# Varying an antibody against a helix-turn-helix protein

A lysine projects from a helix of the target, a helix-turn-helix DNA binding domain protein from Micrococcaceae, and meets acidic side chains from both chains of an antibody Fv. All structures and outcomes here come from computation, and none has been measured.

Target sequence: MRRMSNVQTTSIASYQGLPLSARQTAVRRAITKLGAACNQQIADHLGVPVNQVTGRVFELREAGAVIESHKGLWKPTGRTVIYWKIAPAPVATASPAGPA

Starting design: VH: EVQLVQSGAEVKKPGSSVKVSCKASGGSFSNHPISWVRQAPGQGLEWMGAIVPITDNTNYAQKFQGRVTITADESTSTAYMELSSLRSEDTAVYYCARESPYLKGGDYWGQGTLVTVSS VL: NFMLTQPHSVSESPGKTVTISCTRSSGSIISNLVQWYQQRPGSAPTTVIYEGNRRPSGVPDRFSGSIDSSSNSASLTISGLKTEDEADYYCQSLDEDIIEDIFGGGTKLTVL

Computed backbone of the complex, before any changes:
Amino acid sequence: MRRMSNVQTTSIASYQGLPLSARQTAVRRAITKLGAACNQQIADHLGVPVNQVTGRVFELREAGAVIESHKGLWKPTGRTVIYWKIAPAPVATASPAGPA
Amino acid sequence: EVQLVQSGAEVKKPGSSVKVSCKASGGSFSNHPISWVRQAPGQGLEWMGAIVPITDNTNYAQKFQGRVTITADESTSTAYMELSSLRSEDTAVYYCARESPYLKGGDYWGQGTLVTVSS
Amino acid sequence: NFMLTQPHSVSESPGKTVTISCTRSSGSIISNLVQWYQQRPGSAPTTVIYEGNRRPSGVPDRFSGSIDSSSNSASLTISGLKTEDEADYYCQSLDEDIIEDIFGGGTKLTVL
Repeated sequence: MRRMSNVQTTSIASYQGLPLSARQTAVRRAITKLGAACNQQIADHLGVPVNQVTGRVFELREAGAVIESHKGLWKPTGRTVIYWKIAPAPVATASPAGPA
Repeated sequence: EVQLVQSGAEVKKPGSSVKVSCKASGGSFSNHPISWVRQAPGQGLEWMGAIVPITDNTNYAQKFQGRVTITADESTSTAYMELSSLRSEDTAVYYCARESPYLKGGDYWGQGTLVTVSS
Repeated sequence: NFMLTQPHSVSESPGKTVTISCTRSSGSIISNLVQWYQQRPGSAPTTVIYEGNRRPSGVPDRFSGSIDSSSNSASLTISGLKTEDEADYYCQSLDEDIIEDIFGGGTKLTVL
């Protein structure tokens, strides 16, 4: 994690305007196609060690592209893990979610 | 190493339904989206939808929403695609496909299933 | 959502080089990864390029892919053209907004 001061949000937003790397795009694409997915599910789908996924998920979260969906069991291990999803459309051009 | 074997060709009447199977072997099944892609005679490839077997999460192309149902059975490593209200323009070869591991690249494709819709 | 536009057909002589374009209609070509499929008559498609410029194992290095942001397009280039390369070629990319795999219309390559 870069050391950030009171402008952390601005720096992250500026970085979001840059194209994602091929590896970041591959992970985002995997989450899109899998739906809500944990790191191990993404890793199994991509055929890479999970430690190569965790860094990309961290970067995508910092860029605002990915957020936590829920916590749940990962069936192959029975462990409770975080499931990630693609962040909702980032702009005010989307219709408001309504009064709630 | 991964193989996808599809059910055999079918001849159907307009208004009926067809259900095509896709059995996977030689690798894991549950963690990979299984896509269905069709190709009418002399035409291009057309994506219909996909399922993630471990979660049953499905996505359908807008064109087929309401007519297509994709399911998976983890115990038999088999995905199914059912297309209802068949018309003559649904005559096509129907393929299932699965992505290979990222670093190997490419996809695994079934052999295709010809569905002919005629009176 | 977007369309991927390819020329309907291209032809070239054995030993020469051919390039097949794939132009994205809206949004940026670099928004998602581009794949290329080869389909010989009577066969299922096979991948010849993934992630814009990578080759699956077993695909000859005379197949190459590229991305041009300025023309909003991807290209498949086949050098040292062989008669066995005669096939239909499709580009593909994911539309993440509607979660659909979008295929180009296909290009028939004839090797004369």

Antibody residues carry H: for the heavy chain or L: for the light chain and are numbered sequentially along each. Residues without a prefix, such as that lysine, K33, belong to the target. Each candidate is built on the best design so far, the working design, and compared with it.

## 1. H:Y102V

Does the H:Y102V candidate, changed in CDR-H3, retain, exceed or fall short of the starting design's binding?

Prediction: It exceeds it. Tyrosine lies against A26 and L46 and forms a backbone-to-backbone hydrogen bond with L46. The smaller valine gives up A26 but keeps the bond and the packing at L46. The ring appears dispensable, though the contacts do not explain the gain. This candidate becomes the working design.

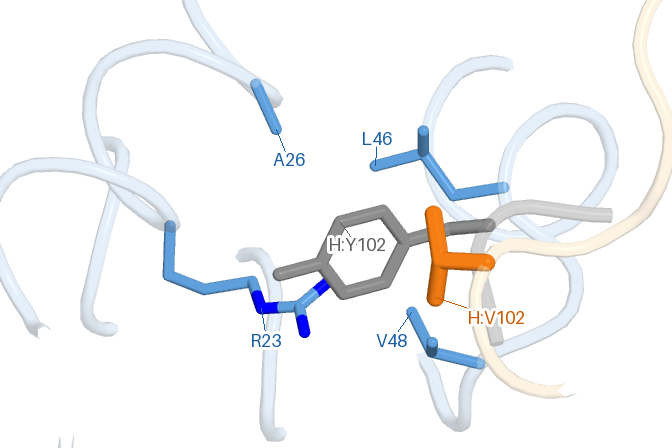
H:Y102V, with the old side chain gray, the new one orange and target residues R23, A26, L46 and V48 blue. Only one of the repeated predictions is pictured each time, with dashes for its possible hydrogen bonds; only those that persist from model to model count as bonds in the text.

## 2. H:V52F

Would H:V52F, in CDR-H2, bind the target less well than the working design?

Prediction: Yes, less well. Valine makes a nonpolar contact with L34. Phenylalanine keeps it and reaches Q41, but H:N31 loses its hydrogen bond to D44 and L:E96 its packing against T32. Accommodating the ring may disturb other parts of the interface, and valine stays.

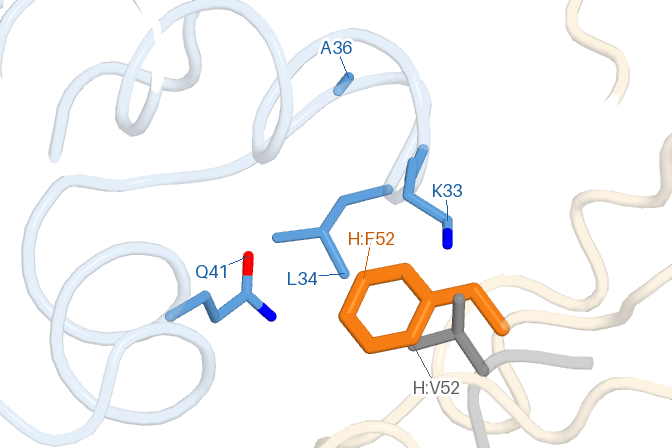
H:V52F beside target residues K33, L34, A36 and Q41.

## 3. H:P33K and H:N59G

Do H:P33K in CDR-H1 and H:N59G in CDR-H2 make this a better binder?

Prediction: No, a far worse one. Proline nestles among K33, L34 and H45, whereas lysine only grazes K33. Glycine loses the asparagine's faint contact with K33. The antibody shifts and finds new backbone hydrogen bonds, but H:E99 loses its bonds to R29 and H45, and H:V102 its bond to L46. Lost packing and a like charge near K33 are plausible causes, though the changes are not separated. Neither is kept.

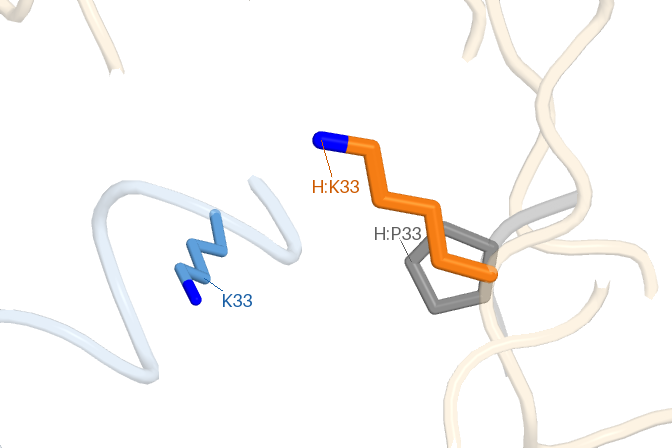
H:P33K near target K33, with the old binder laid onto the new pose.

## 4. H:V52W

Does H:V52W, in CDR-H2, bind the target more tightly than the working design does?

Prediction: No, far less tightly. Valine rests against L34, but with tryptophan the antibody cannot be placed reliably, so its contacts are unknown. Together with the phenylalanine result, this suggests too little room for an aromatic ring. Valine stays.

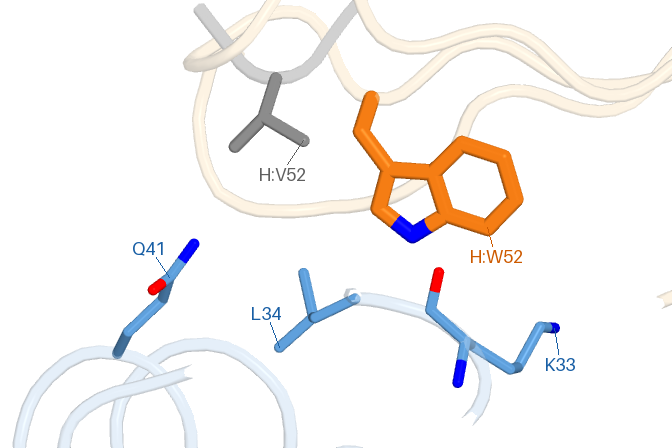
H:V52W with target residues K33, L34 and Q41.

## 5. H:P33Y and L:L94V

If H:P33Y in CDR-H1 and L:L94V in CDR-L3 were the only differences from the working design, would binding remain the same?

Prediction: No, it would decrease sharply. Tyrosine keeps the proline's contacts with K33 and H45 but loses L34, while valine meets K33 where leucine met T32. Some new packing appears elsewhere, but the hydrogen bonds from H:E99 to H45 and H:V102 to L46 disappear. The bulky tyrosine may unsettle CDR-H3, although either change could contribute. Both are dropped.

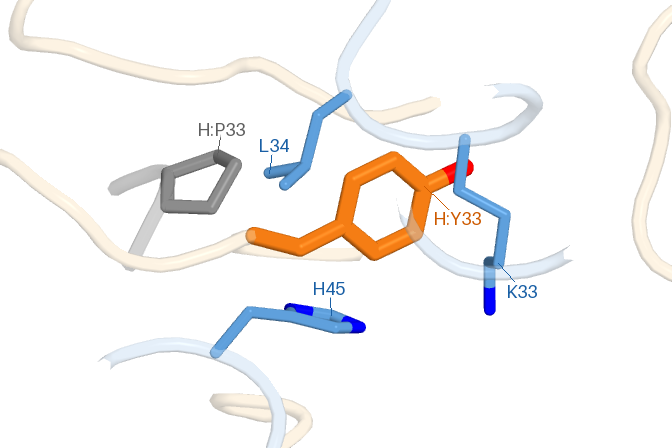
H:P33Y among target residues K33, L34 and H45.

## 6. H:T55I

Is H:T55I, in CDR-H2, positive, negative or null for affinity?

Prediction: Negative, most likely. Threonine just brushes Q41, and isoleucine just brushes L34 and A36, while H:E99 gains packing against K33. A polar side chain may suit this fringe position better, but such faint contacts explain little. Threonine stays.

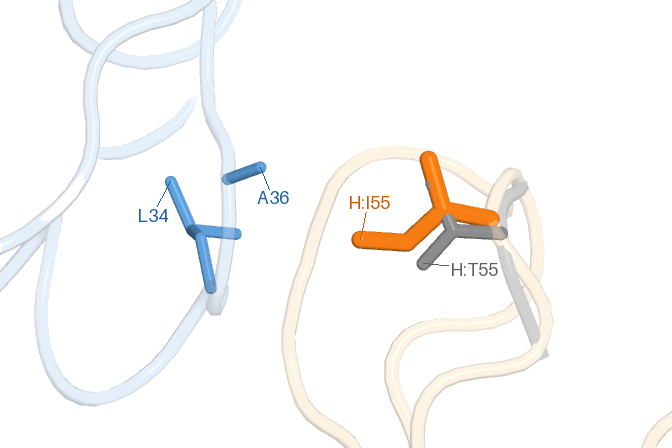
H:T55I near target L34 and A36, with the old binder laid onto the new pose.

## 7. L:E96D

Does L:E96D, in CDR-L3, retain, exceed or fall short of the working design's binding?

Prediction: It retains it. Glutamate forms a salt bridge with R28 and lies along R28 and T32. The shorter aspartate keeps only the bridge, which suggests that charge matters more here than reach. The working design is unchanged.

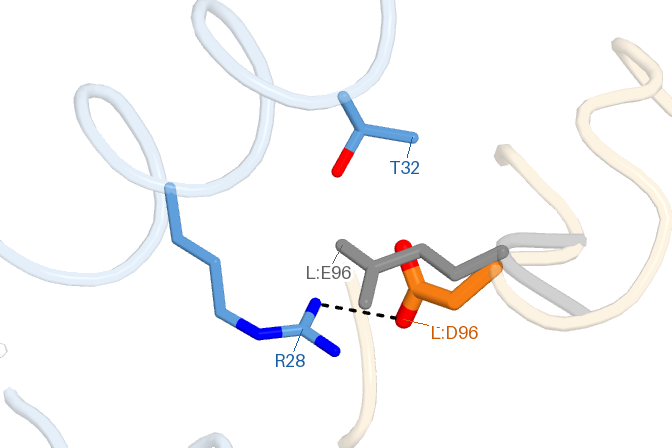
L:E96D near target R28 and T32, with the old binder overlaid on the new pose.

## 8. L:I99L

Would L:I99L, in CDR-L3, bind less well than the working design?

Prediction: Yes, less well. Isoleucine sits against T32, which leucine scarcely reaches. The two are the same size, so branching close to the backbone probably puts nonpolar surface where T32 can meet it. Isoleucine stays.

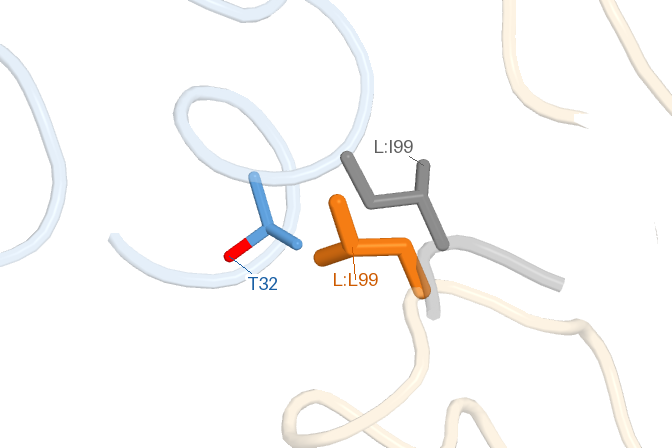
L:I99L beside target T32.

## 9. L:N32D

Does L:N32D, in CDR-L1, make this a better binder?

Prediction: No, it is about the same. Asparagine leans on R29, whereas aspartate meets T25 in a shifted pose and forms no salt bridge with the nearby arginines. Backbone hydrogen bonds to H45 and K75 appear, while the bonds from H:N31 to D44 and H:E99 to H45 go. Gains and losses may cancel, and the change is not kept.

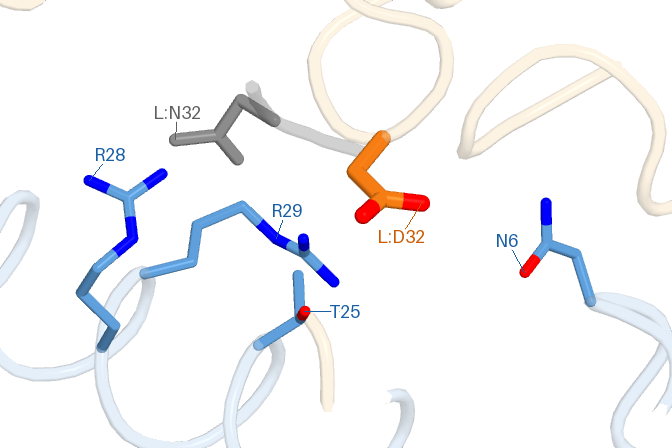
L:N32D with target residues N6, T25, R28 and R29.

## 10. H:N57G

Does H:N57G, in CDR-H2, bind more tightly than the working design does?

Prediction: No, about as tightly. Asparagine hydrogen-bonds to the backbone of L34, while glycine makes no lasting contact. Either that bond is worth little, or a new contact between L:L33 and A22 offsets its loss. Asparagine stays.

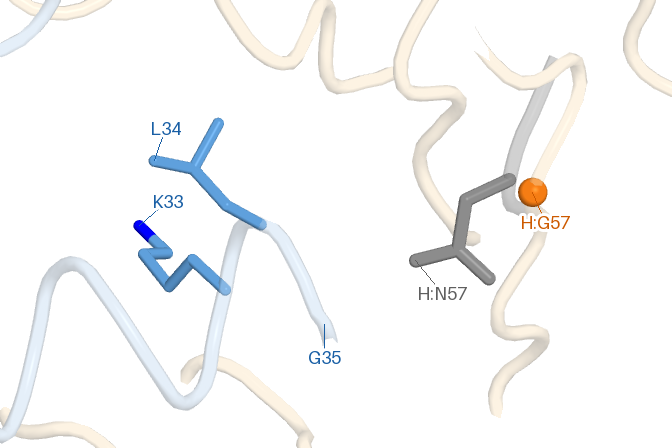
H:N57G beside target K33, L34 and G35.

## 11. L:Q35Y

If L:Q35Y, in CDR-L1, were the only difference from the working design, would binding remain the same?

Prediction: Yes, roughly the same. Glutamine hardly reaches R29, whereas tyrosine presses against it and forms a hydrogen bond. The pose shifts, adding other contacts but parting L:L33 from A26 and L:E96 from T32. The local gain seems to be paid for elsewhere, and the change is left out.

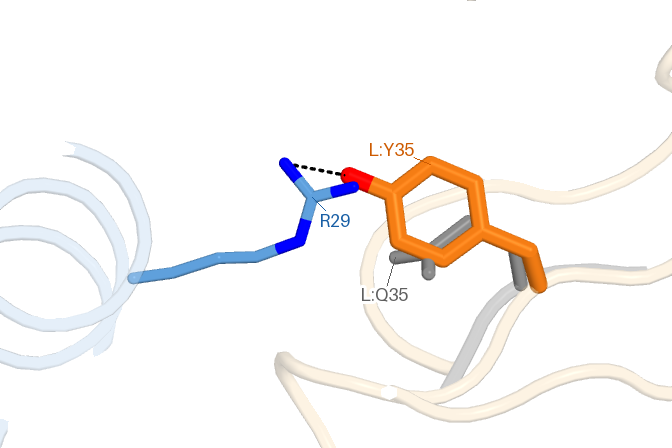
L:Q35Y beside target R29.

## 12. H:P33D

Is H:P33D, in CDR-H1, positive, negative or null for affinity?

Prediction: Strongly negative, most likely. Aspartate stays against K33 and forms a salt bridge with it, but gives up the proline's contacts with L34 and H45. H:N31 also loses its bond to D44. Every replacement tried here loses L34, suggesting that proline's compact, nonpolar fit outweighs a matching charge. Proline stays.

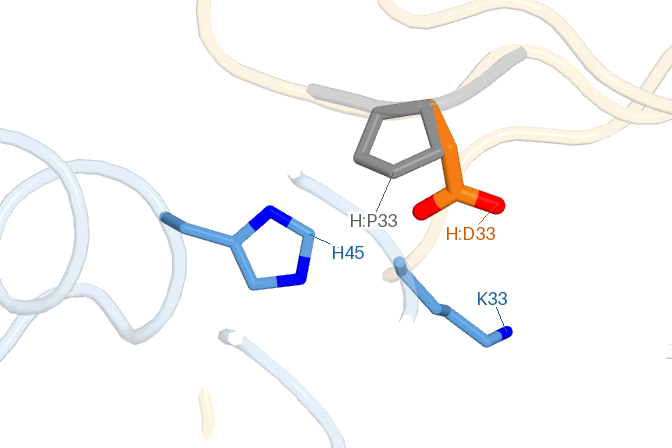
H:P33D near target K33 and H45, with the old binder laid onto the new pose.

## 13. H:N57D

Does H:N57D, in CDR-H2, retain, exceed or fall short of the working design's binding?

Prediction: It falls far short. The hydrogen bond to the L34 backbone gives way to a glancing contact, H:V102 comes off L46, and H:N31 loses its bond to D44. Since glycine is tolerated, the missing L34 bond is unlikely to be the whole cause. A negative charge near backbone carbonyl oxygens may be the trouble. The change is dropped.

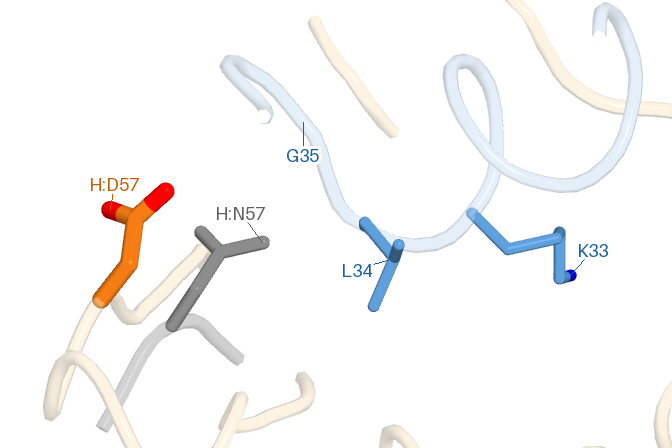
H:N57D with target residues K33, L34 and G35.

## 14. H:N57I

Would H:N57I, at the same position, bind less well than the working design?

Prediction: Yes, less well. Isoleucine exchanges the bond to L34 for packing against G35. A branched, nonpolar side chain may crowd this polar stretch of backbone, which asparagine can bond to and glycine leaves free. Asparagine stays.

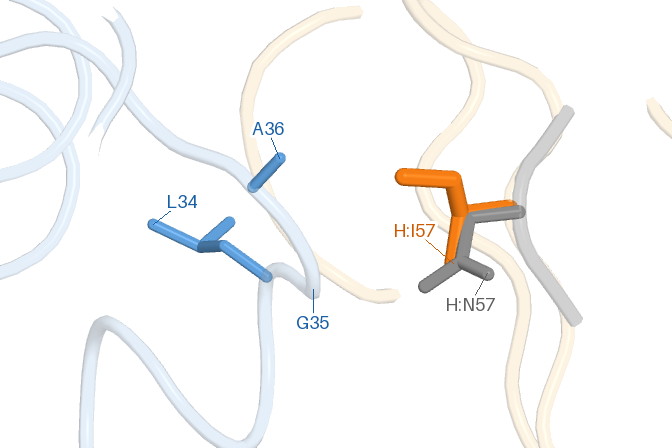
H:N57I near target L34, G35 and A36, with the old binder overlaid on the new pose.

## 15. L:S31R

Does L:S31R, in CDR-L1, make this a better binder?

Prediction: No, it is much the same. Serine skims T25 and R28. Arginine reaches Y15 and makes a backbone hydrogen bond to R28, but also brings its positive charge close to that of R28. Repulsion may cancel the added contacts, and the change is not kept.

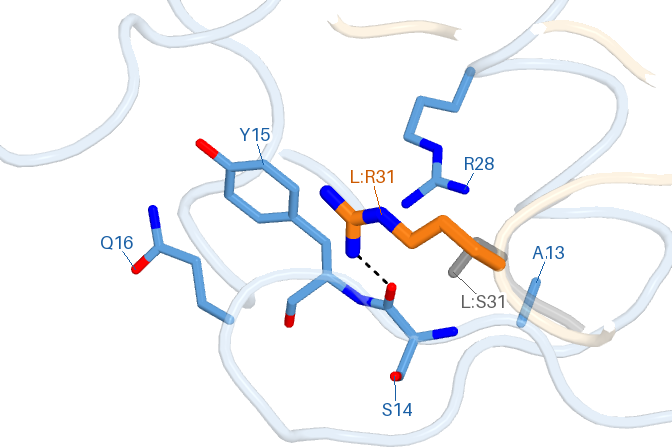
L:S31R near target A13, S14, Y15, Q16 and R28, with the old binder laid onto the new pose.

## 16. L:L33F

Does L:L33F, in CDR-L1, bind more tightly than the working design does?

Prediction: Yes, more tightly. Leucine covers T25 and A26, and phenylalanine extends that cover to A22. These small residues probably leave a shallow patch on the helix that suits a flat ring. Elsewhere, H:N31 trades its bond to D44 for a backbone hydrogen bond to H45, and H:E99 loses its bond to H45. The change joins the working design.

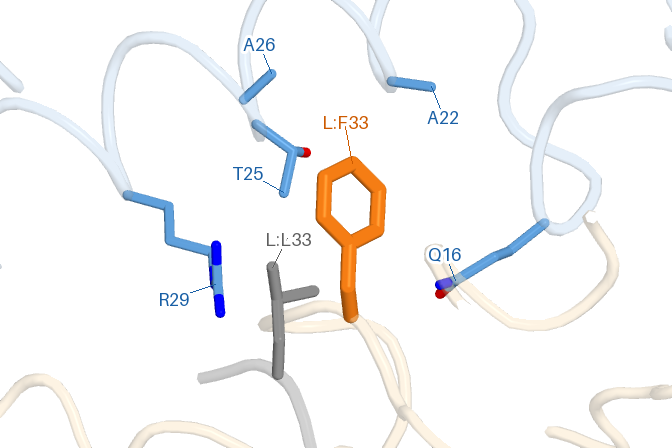
L:L33F with target residues Q16, A22, T25, A26 and R29.

## 17. H:T55H and H:E99W

If H:T55H in CDR-H2 and H:E99W in CDR-H3 were the only differences from the working design, would binding remain the same?

Prediction: No, it would decrease greatly. Threonine only grazes L34 and Q41, while glutamate forms salt bridges with R29 and K33. The candidate has no dependable placement on the target. Replacing that acid with a large neutral ring is the likelier cause, but neither change is tried alone. Both are dropped.

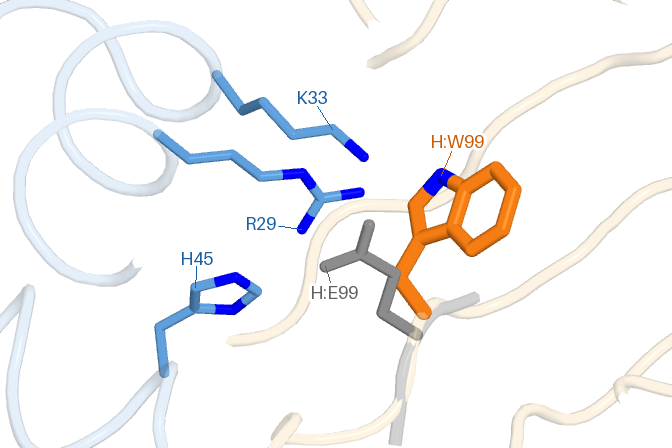
H:E99W near target R29, K33 and H45, with the candidate laid onto the earlier design's pose.

## 18. H:N31L and H:V102R

Are H:N31L in CDR-H1 and H:V102R in CDR-H3 together positive, negative or null for affinity?

Prediction: Positive, most likely. Leucine loses the asparagine's backbone hydrogen bond to H45, stays against D44 and reaches the ring of W74. Arginine keeps the valine's packing and backbone bond at L46 and adds A26, perhaps through its long nonpolar stem. Broader packing may explain the gain, but the credit cannot be divided. Both changes are kept.

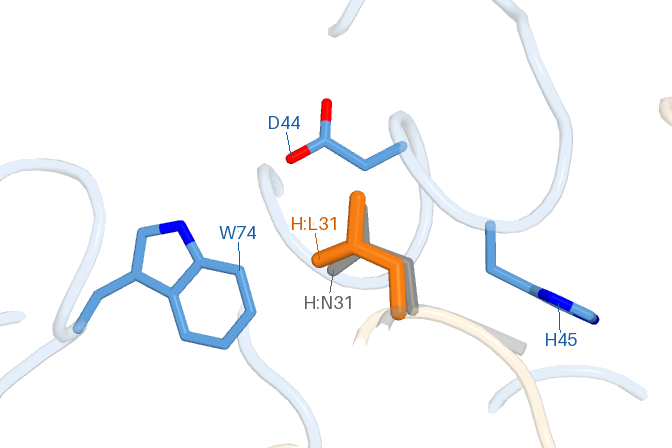
H:N31L beside target D44, H45 and W74.

## Which design ranks highest?

Candidate 18 does, and it is predicted to bind far better than the starting design. It differs from the start by H:N31L, H:Y102R (by way of valine) and L:L33F.

Final design: VH: EVQLVQSGAEVKKPGSSVKVSCKASGGSFSLHPISWVRQAPGQGLEWMGAIVPITDNTNYAQKFQGRVTITADESTSTAYMELSSLRSEDTAVYYCARESPRLKGGDYWGQGTLVTVSS VL: NFMLTQPHSVSESPGKTVTISCTRSSGSIISNFVQWYQQRPGSAPTTVIYEGNRRPSGVPDRFSGSIDSSSNSASLTISGLKTEDEADYYCQSLDEDIIEDIFGGGTKLTVL

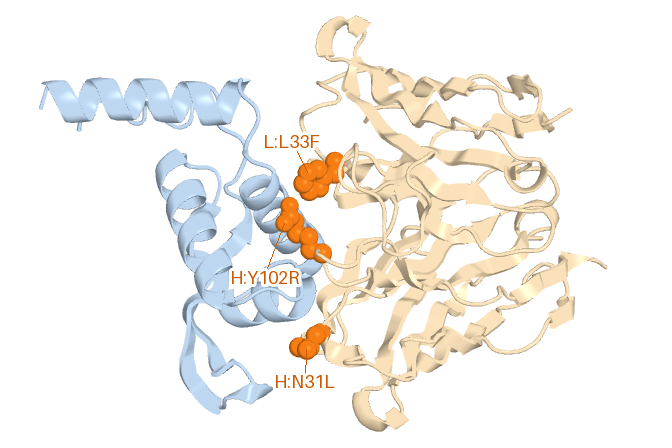
The whole final complex, with the target pale blue, the binder pale orange and side chains that differ from the start as orange spheres.

## What does this target want from a binder?

The predictions favor acids facing the target's basic residues: H:E99 at R29 and K33, L:D101 at K33, and either glutamate or aspartate at L:96 for R28. The framework residue H:E74 also pairs with K75, although neither it nor L:D101 is varied.

Around those charges, they favor closely fitted nonpolar side chains: proline at H:33 among K33, L34 and H45, valine at H:52 against L34, isoleucine at L:99 against T32, and phenylalanine at L:33 across A22, T25 and A26. Leucine at H:31, which joins H:I54 on W74, is favored in combination with arginine at H:102. Tyrosine, valine and arginine at H:102 can all make the backbone bond to L46.

They disfavor aromatic bulk at H:52, isoleucine at H:55, aspartate or isoleucine at H:57, replacing H:P33, and probably removing the charge of H:E99. An added hydrogen bond or salt bridge is no assurance of better predicted binding, especially when it costs existing packing.